# Edits to a nanobody directed at RsfS

The target is ribosomal silencing factor RsfS from Thermotogota: MDGNIREIVKILYDKEAADIVLLDVSEVSNLTSYFVIATANSDPHMEALRDGILDFLEKHNVPVIYYDKGKGYDWMVIDCGYFIVHIFSNRGREFYALEDLWLNAKRYDVEEIISL

The starting nanobody, numbered sequentially and not by an antibody scheme, is: QVQLQESGGGLVQAGGSLRLSCAASGSLDGVIAMGWYRQAPGKEREFVAGINKRDITIYADSVKGRFTISRDNAKNTVYLQMNSLKPEDTAVYYCAVLKYSRDSTGRNVHGDYNYWGQGTQVTVSS

Predicted starting complex, target first:
């Protein structure tokens, strides 16, 4: 497992994001290799998660292809090429149900990633 | 590629009802949701209603309680039942699909519907 992805999961965990999931889609998708998926409980929380991840990426020179800069998203994205971070509101997590598109992907829960 | 064909638009008096239909065809793998948008003259296109594969629905505040979105999974068709129509509902109604994709700039779909029909006119007379 990539160290950058592990640290991003730890940032999400430490900032109390809900339902943190890592999907390895490398064998079932040609779009990317990993999805990091989490739920924020408010707009300020979602912005704090995004900004914390962006700060980490900048400090460690991880390229960012695209990220959502605005406010009020139900589905926010940070695209780093070989992995993509998806942050949902509660409503967005339920409606978009992104995991359902890749039920065959290898899934890791936060405990598996950070070895609590 | 996803193709969308709307039908059911027309002229109706205020207080009346219409039912719009949208048939989807083509490559439907990766579809997250289907929905309806509308655009009145001189205004930006606005979200009306959406439905996912689990039949969870969302509505714009302006149509809640009057409009109902539904789908027929076997026919890949989504419907918009529009009741208690008002002159303010006059618009071109577009069927839209949200399919997960990563566009040519690396940007993901993030709630922005990315396949669109040609639209059907709904006119509500006072």
């Amino acid at each position: 497992m990539d160290g950058n992805i592990r640290e991003i999961v730890k940032i999400l965990y430490d900032k109390e994001a809900a339902d943190i999931v890592l999907l390895d889609v490398s064998e079932v998708s040609n779009l990317t290799s990993y999805f990091v998926i989490a739920t924020a409980n408010s707009d300020p929380h979602m912005e704090a998660l995004r900004d914390g991840i962006l700060d980490f990426l900048e400090k460690h020179n991880v390229p960012v292809i695209y990220y959502d800069k605005g406010k009020g998203y139900d589905w926010m994205v940070i695209d780093c090429g070989y992995f993509i971070v998806h942050i949902f509101s509660n409503r967005g997590r339920e409606f978009y149900a992104l995991e359902d598109l890749w039920l065959n992907a290898k899934r890791y829960d936060v405990e598996e990633i950070i070895s609590l | 590629q996803v193709q969308l064909q709307e039908s059911g638009g027309g002229l109706v008096q205020a207080g009346g009802s219409l039912r719009l239909s949208c048939a989807a065809s083509g490559s439907l793998d990766g579809v997250i949701a289907m929905g309806w948008y509308r655009q009145a003259p001189g205004k930006e296109r606005e979200f009306v209603a959406g439905i996912n594969k689990r039949d969870i629905t969302i509505y714009a505040d302006s149509v809640k309680g009057r409009f109902t979105i539904s789908r027929d999974n076997a026919k890949n068709t989504v419907y918009l039942q529009m009741n208690s129509l008002k002159p303010e509902d006059t618009a071109v109604y577009y069927c839209a699909v949200l399919k997960y994709s990563r566009d040519s700039t690396g940007r993901n779909v993030h709630g922005d519907y990315n396949y669109w029909g040609q639209g059907t006119q709904v006119t509500v007379s006072s």

All structures and changes in binding described here are computed predictions, and none has been measured.

## I58→V + N108→L

In the starting binder, I58 of CDR2 rests against target F95, while N108 of CDR3 only grazes target V77 and I84. Judged against this design, the paired edit confers improved predicted binding, and the variant becomes the incumbent, the best design so far and the basis for further edits.

V58 keeps the contact with F95, and L108 settles against I84. A leucine plausibly suits that nonpolar patch better than a polar amide does, although this variant alone cannot divide the credit.

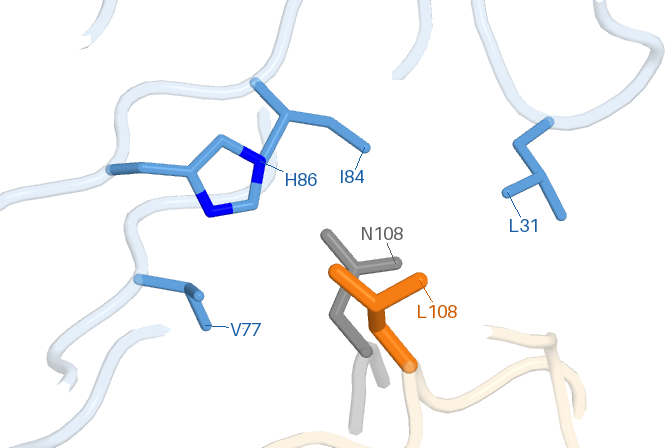
Binder edit N108→L near target L31, V77, I84 and H86, with the old side chain gray, the new one orange and target residues blue. These views use one predicted model apiece and draw its polar contacts as dashes; some don't hold up in repeat predictions, and the text doesn't count them.

## D55→G

Binder D55, in CDR2, has no lasting contact with the target. Relative to the incumbent, the D55→G variant's modelled hold is neither firmer nor looser. Glycine forms no stable contact either, which suggests that the acidic side chain contributes little to the interface. D55 is retained.

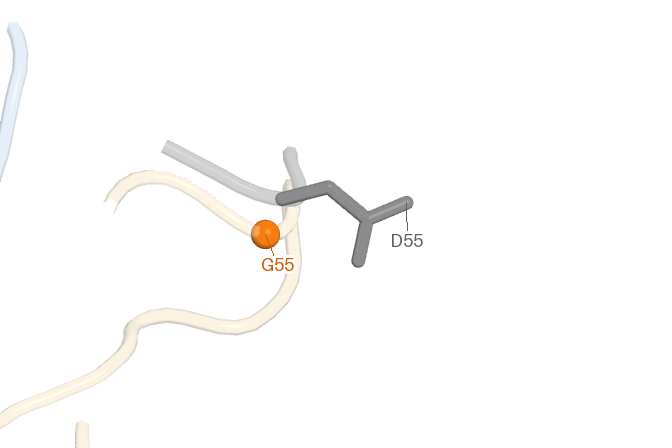
Binder edit D55→G, with no target residue near enough to be drawn.

## Y100→W

Binder Y100, in CDR3, sits among target L31, F35, W75, H86, L98, L101 and W102, and forms a hydrogen bond with H86. The predicted binding outcome for Y100→W, with the incumbent as the point of comparison, is a loss.

Tryptophan keeps most of these neighbours and reaches target I84, but gives up the hydrogen bond and the contacts with target L98 and L101. The pocket appears to suit the shape and hydroxyl of tyrosine better than a larger ring system, and Y100 stays.

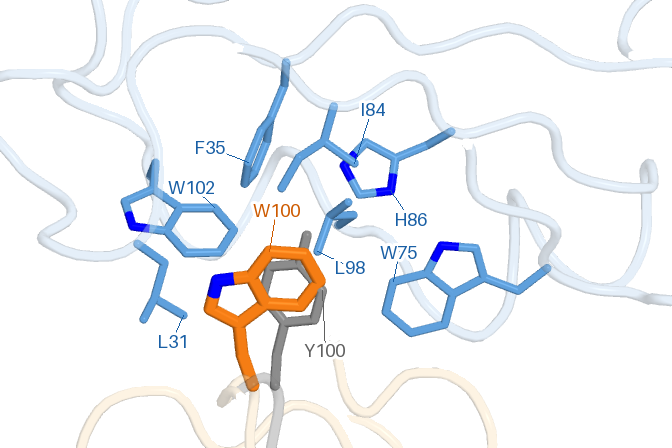
Binder edit Y100→W among target L31, F35, W75, I84, H86, L98 and W102.

## H110→K

In CDR3, binder H110 hydrogen-bonds to target D68 and lies against W75 and V77. What H110→K does, in essence, is leave predicted binding as it was.

Lysine forms a salt bridge with D68, bonds to the backbone of W75 and preserves both packing contacts. Elsewhere, binder L108 gains target V77 while binder Y100 loses target L101. A long aliphatic chain ending in an amine seems able to perform both roles of the histidine, but the incumbent is unchanged.

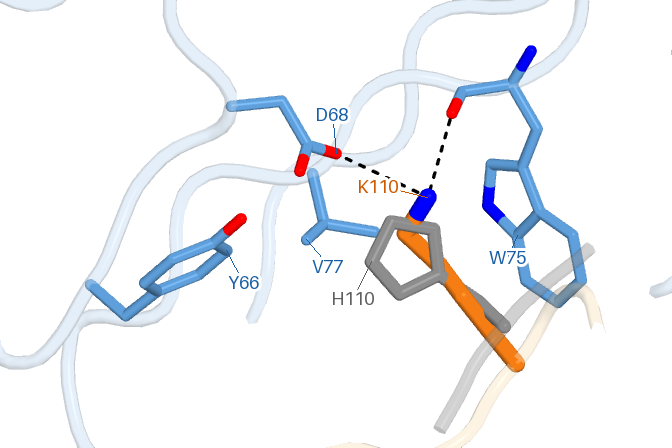
Binder edit H110→K beside target Y66, D68, W75 and V77.

## V31→Y + V58→L

Binder V31, in CDR1, brushes target L101, and binder V58 leans on target F95. According to the model, enlarging both probably lowers affinity, so neither edit is kept.

Y31 remains only marginally in touch with L101. L58 adds target R91 to its contact with F95, but binder R54 loses its packing against target A97. The extra bulk may shift CDR2, though the loss cannot be assigned to either edit.

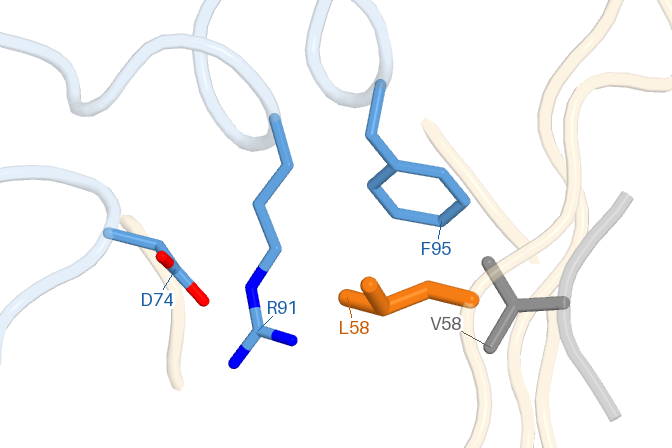
Binder edit V58→L near target D74, R91 and F95.

## R107→L

Binder R107, in CDR3, lies against target Y66. The computed outcome of R107→L is no real change in binding. Leucine makes only glancing contact with target I65 and Y66, so neither the charge nor the packing of arginine seems to matter much here. The incumbent keeps R107.

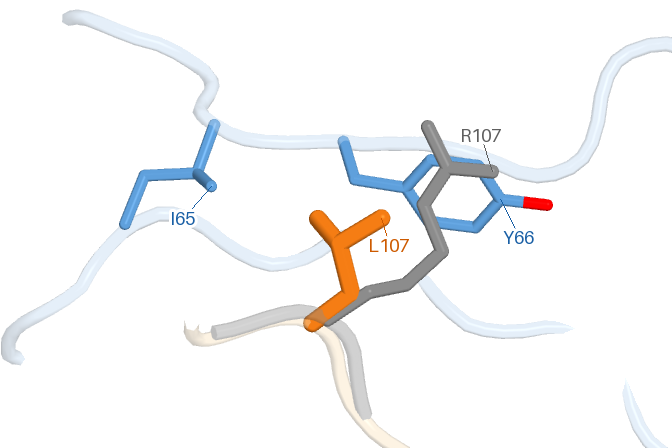
Binder edit R107→L beside target I65 and Y66.

## L108→Q + G111→L

Both edits fall in CDR3, where binder L108 contacts target I84 and G111 skims target W75 and Y96. Judged against the incumbent, the pair confers greatly diminished predicted binding and is discarded.

Q108 still meets I84, and L111 reaches target Y73. Binder I56 also gains target F95, and binder R102 bonds to the backbone of target G81. These added contacts do not explain the loss. A polar amide on a nonpolar patch, or the removal of a glycine that the loop needs for its shape, could each be responsible.

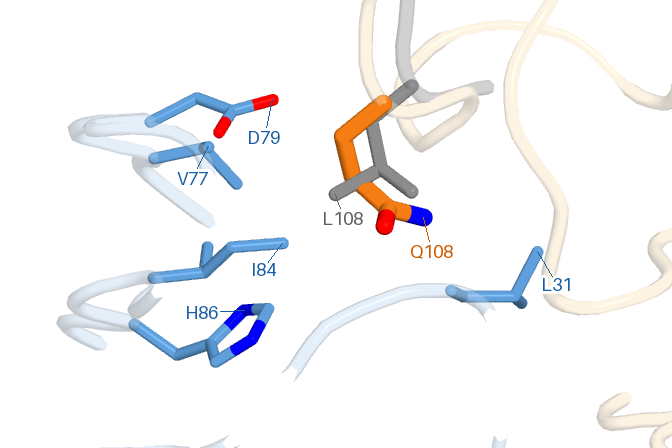
Binder edit L108→Q near target L31, V77, D79, I84 and H86.

## Y100→R

This edit puts arginine in place of the binder tyrosine that fills the pocket around target F35, W75 and H86. Compared with the incumbent, the variant's predicted hold on the target is far looser.

No reliable bound arrangement emerges, so new contacts cannot be described. Burying a charge among mostly nonpolar residues while removing an aromatic ring is a likely cause. Y100 remains.

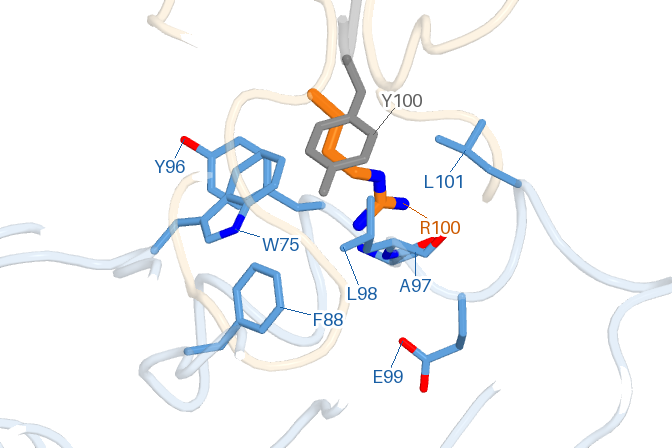
Binder edit Y100→R, laid onto the earlier design's pose, with target W75, F88, Y96, L98 and L101 among the residues drawn.

## H110→I

Isoleucine here replaces the binder histidine that bonds to target D68 and rests on W75 and V77. Set against the incumbent, the predicted binding outcome is a loss, and H110 is kept.

I110 preserves the packing but has no polar group to offer D68. Binder Y100 also loses target L101, yet that happens with lysine too, at no apparent cost. The missing partner for D68 is therefore the more probable explanation.

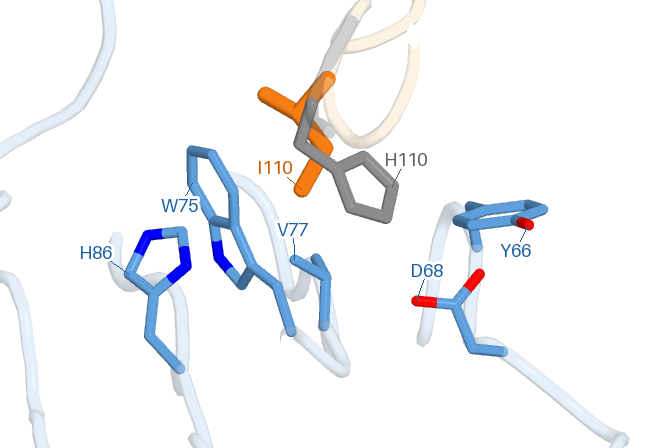
Binder edit H110→I near target Y66, D68, W75, V77 and H86.

## R102→V

Binder R102, in CDR3, forms a salt bridge with target D79, lies along target L31 and hydrogen-bonds to the L31 backbone. In essence, R102→V reduces predicted binding, and it is not adopted.

Valine retains only the packing with L31. Binder H110 gains packing against target D68, but binder R54 loses target A97, and binder Y100 loses both target W75 and its bond to H86. Arginine thus seems to supply polar links of its own and perhaps to steady the nearby tyrosine.

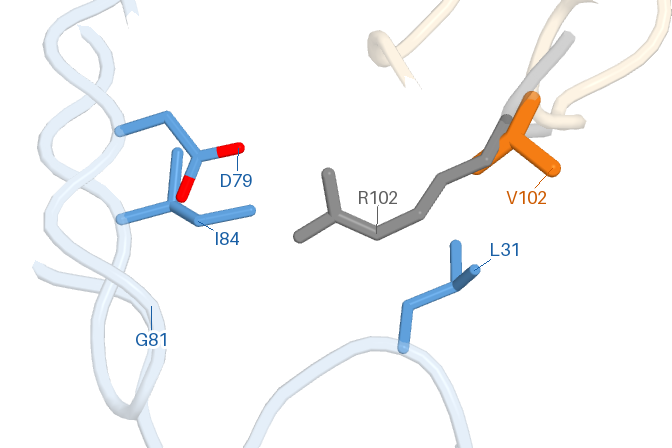
Binder edit R102→V beside target L31, D79, G81 and I84.

## I32→R

Binder I32, in CDR1, nestles against target W75, Y96 and L101. By the model's account, I32→R probably lowers affinity by a wide margin. The variant cannot be placed on the target with confidence, leaving its contacts unknown. A long, charged side chain is presumably a poor match for this hydrophobic recess, and I32 stays.

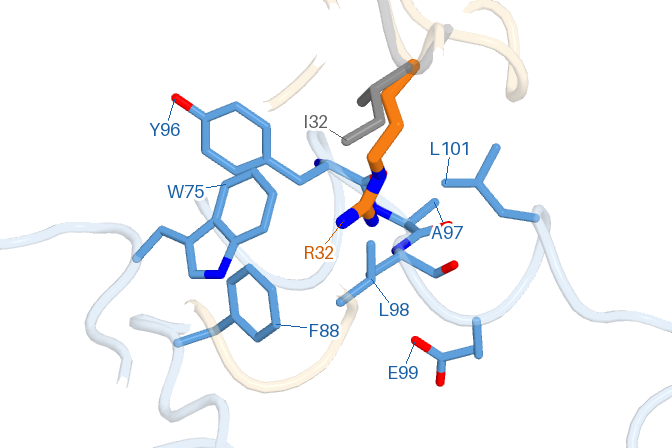
Binder edit I32→R, laid onto the earlier design's pose, with target W75, F88, Y96, L98 and L101 among the residues drawn.

## R107→L + L108→N

Binder R107 contacts target Y66, and L108, which here reverts to the starting asparagine, contacts target I84. The computed outcome is a loss of binding, and the incumbent stands.

L107 only grazes target V77, and N108 holds no stable contact. Because R107→L alone is neutral, the loss points to position 108. This supports the inference that nonpolar packing there contributes to the gain in the first variant.

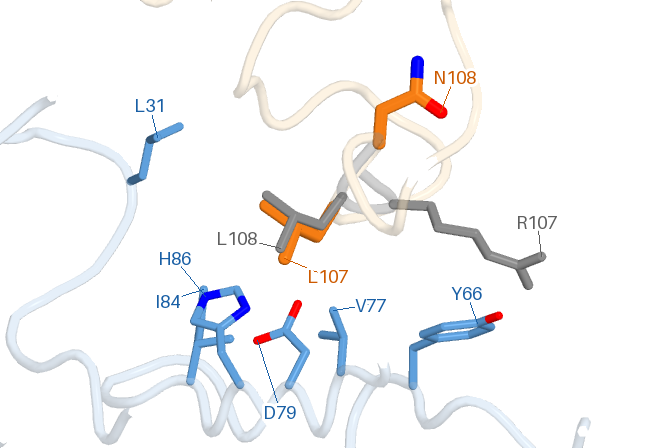
Binder edits R107→L + L108→N near target L31, Y66, V77, D79, I84 and H86.

## Y100→H

Histidine brings a smaller ring to the site where binder Y100 bonds to target H86 and meets the surrounding aromatics and leucines. Judged against the incumbent, the edit confers sharply diminished predicted binding and is set aside.

The modelled complex is too uncertain to yield contacts. Histidine is probably too short and too polar to fill the pocket. Taken with the tryptophan result, this suggests that aromatic character alone is insufficient.

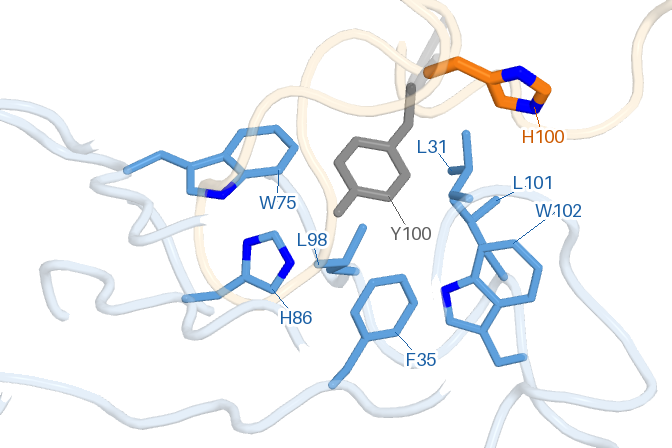
Binder edit Y100→H, laid onto the earlier design's pose, among target L31, F35, W75, H86, L98, L101 and W102.

## I32→Y + S101→A

Binder I32 occupies the recess formed by target W75, Y96 and L101, while binder S101, in CDR3, lightly touches target L31. The variant's modelled hold is much looser than the incumbent's, and both edits are dropped.

Y32 meets the same three residues, and A101 remains peripheral. Binder K53 gains target L101, but binder L98, Y100 and R102 lose packing with target Y96, L101 and L31, respectively. The larger ring may push CDR3 out of position, although the two edits are not separated here.

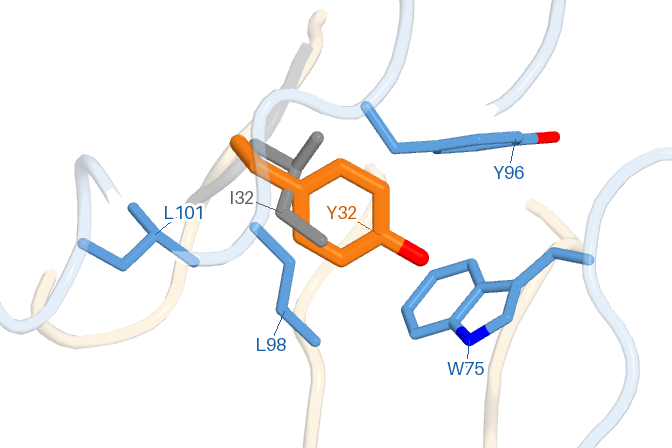
Binder edit I32→Y beside target W75, Y96, L98 and L101.

## I32→F

Phenylalanine alone now replaces binder I32 against target W75, Y96 and L101. With the incumbent as the reference, the predicted binding outcome is a large loss, so I32 is retained.

F32 keeps all three neighbours and binder K53 gains target L101, so the contacts do not account for the result. Since phenylalanine is nonpolar, size or shape is the likelier problem. An aromatic ring at this position could equally explain the preceding variant.

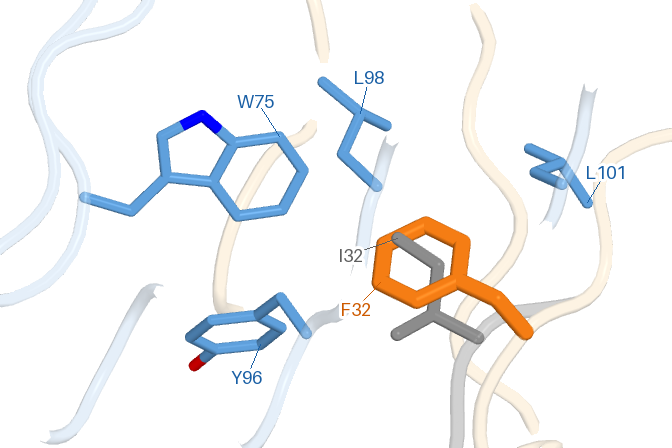
Binder edit I32→F beside target W75, Y96, L98 and L101.

## D29→S + I56→V

Binder D29, in CDR1, makes no persistent target contact, and I56, in CDR2, rests on target E94. Together, the edits essentially leave predicted binding as it was, and neither is carried forward.

S29 is likewise unengaged, while V56 touches both E94 and F95 of the target. Both positions appear to tolerate these modest changes, and the additional contact brings no evident benefit.

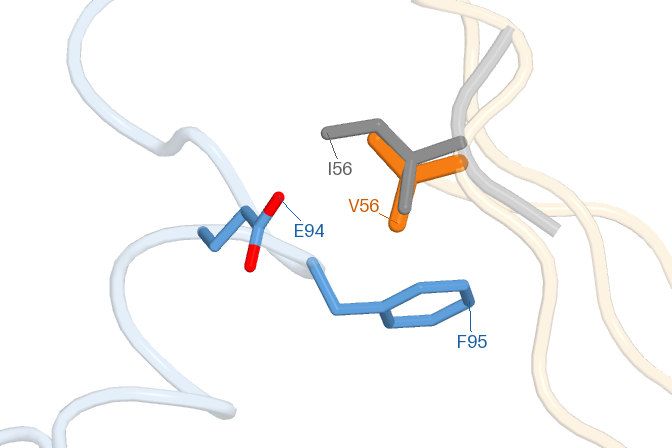
Binder edit I56→V next to target E94 and F95.

## G30→L

Binder G30, in CDR1, scarcely reaches target L101. The model indicates that G30→L probably boosts affinity, and the variant becomes the incumbent.

Leucine lies against target L101 and W102. In addition, binder L108 picks up target V77, and binder H110 gains packing with target D68. The likely benefit is that a nonpolar side chain covers hydrophobic surface that glycine leaves open, beside the pocket holding binder Y100.

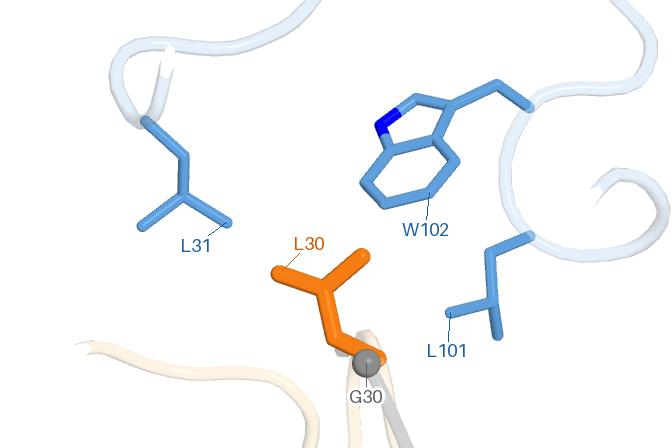
Binder edit G30→L near target L31, L101 and W102.

## L108→I

In the new incumbent, binder L108 contacts target V77 and I84. The predicted outcome of L108→I is a gain in binding, and the edit is kept.

I108 packs against I84 alone, so the contacts offer no explanation for the improvement. Isoleucine branches closer to the backbone and may fit the surface or restrain the loop more favorably, but this is conjecture.

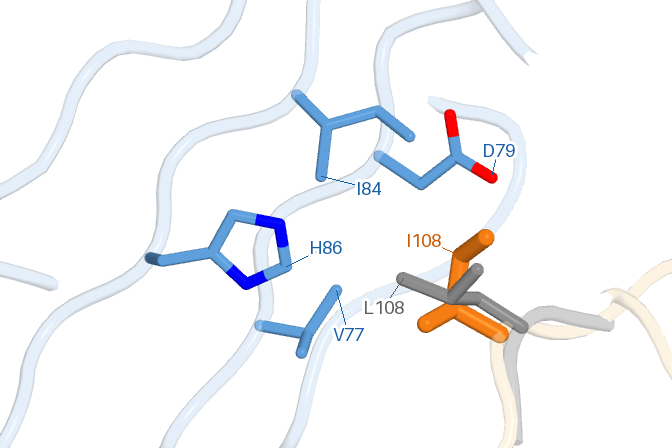
Binder edit L108→I near target V77, D79, I84 and H86.

## G30→L + I58→V + N108→I in the final design

The last incumbent is the best design overall and differs from the start at three positions. It is predicted to bind far better than the starting nanobody, and its interface is modelled with confidence.

Its sequence is: QVQLQESGGGLVQAGGSLRLSCAASGSLDLVIAMGWYRQAPGKEREFVAGINKRDITVYADSVKGRFTISRDNAKNTVYLQMNSLKPEDTAVYYCAVLKYSRDSTGRIVHGDYNYWGQGTQVTVSS

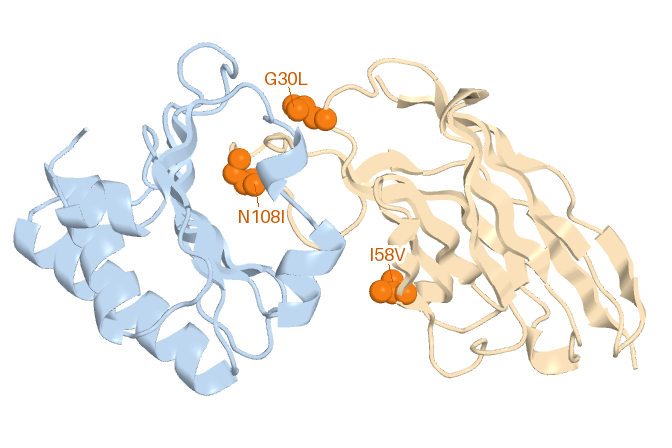
The final complex, with the target pale blue, the binder pale orange and the side chains from G30→L + I58→V + N108→I as orange spheres.

The predictions favor a closely fitted hydrophobic core, carried by binder Y100 in the pocket around target F35, W75 and H86, and by binder I32 against target W75, Y96 and L101. Tyrosine outperforms tryptophan, histidine and arginine at the first position, and isoleucine outperforms aromatic or positively charged replacements at the second. Beside this core they favor aliphatic side chains, with leucine at binder position 30 covering target L101 and W102, and isoleucine at position 108 meeting target I84.

They also favor partners for the target's acidic residues: arginine at binder position 102 for D79, and histidine or lysine at 110 for D68. CDR2 borders target E94 and F95, with binder R54 bridging to target D100, though the separate value of these contacts, including that of binder V58, is untested. Binder positions 29, 55, 56 and 107 tolerate the edits tried. On this computed evidence, a design should avoid charge or extra bulk in the core, polar amides at 108, and purely nonpolar side chains at 102 and 110.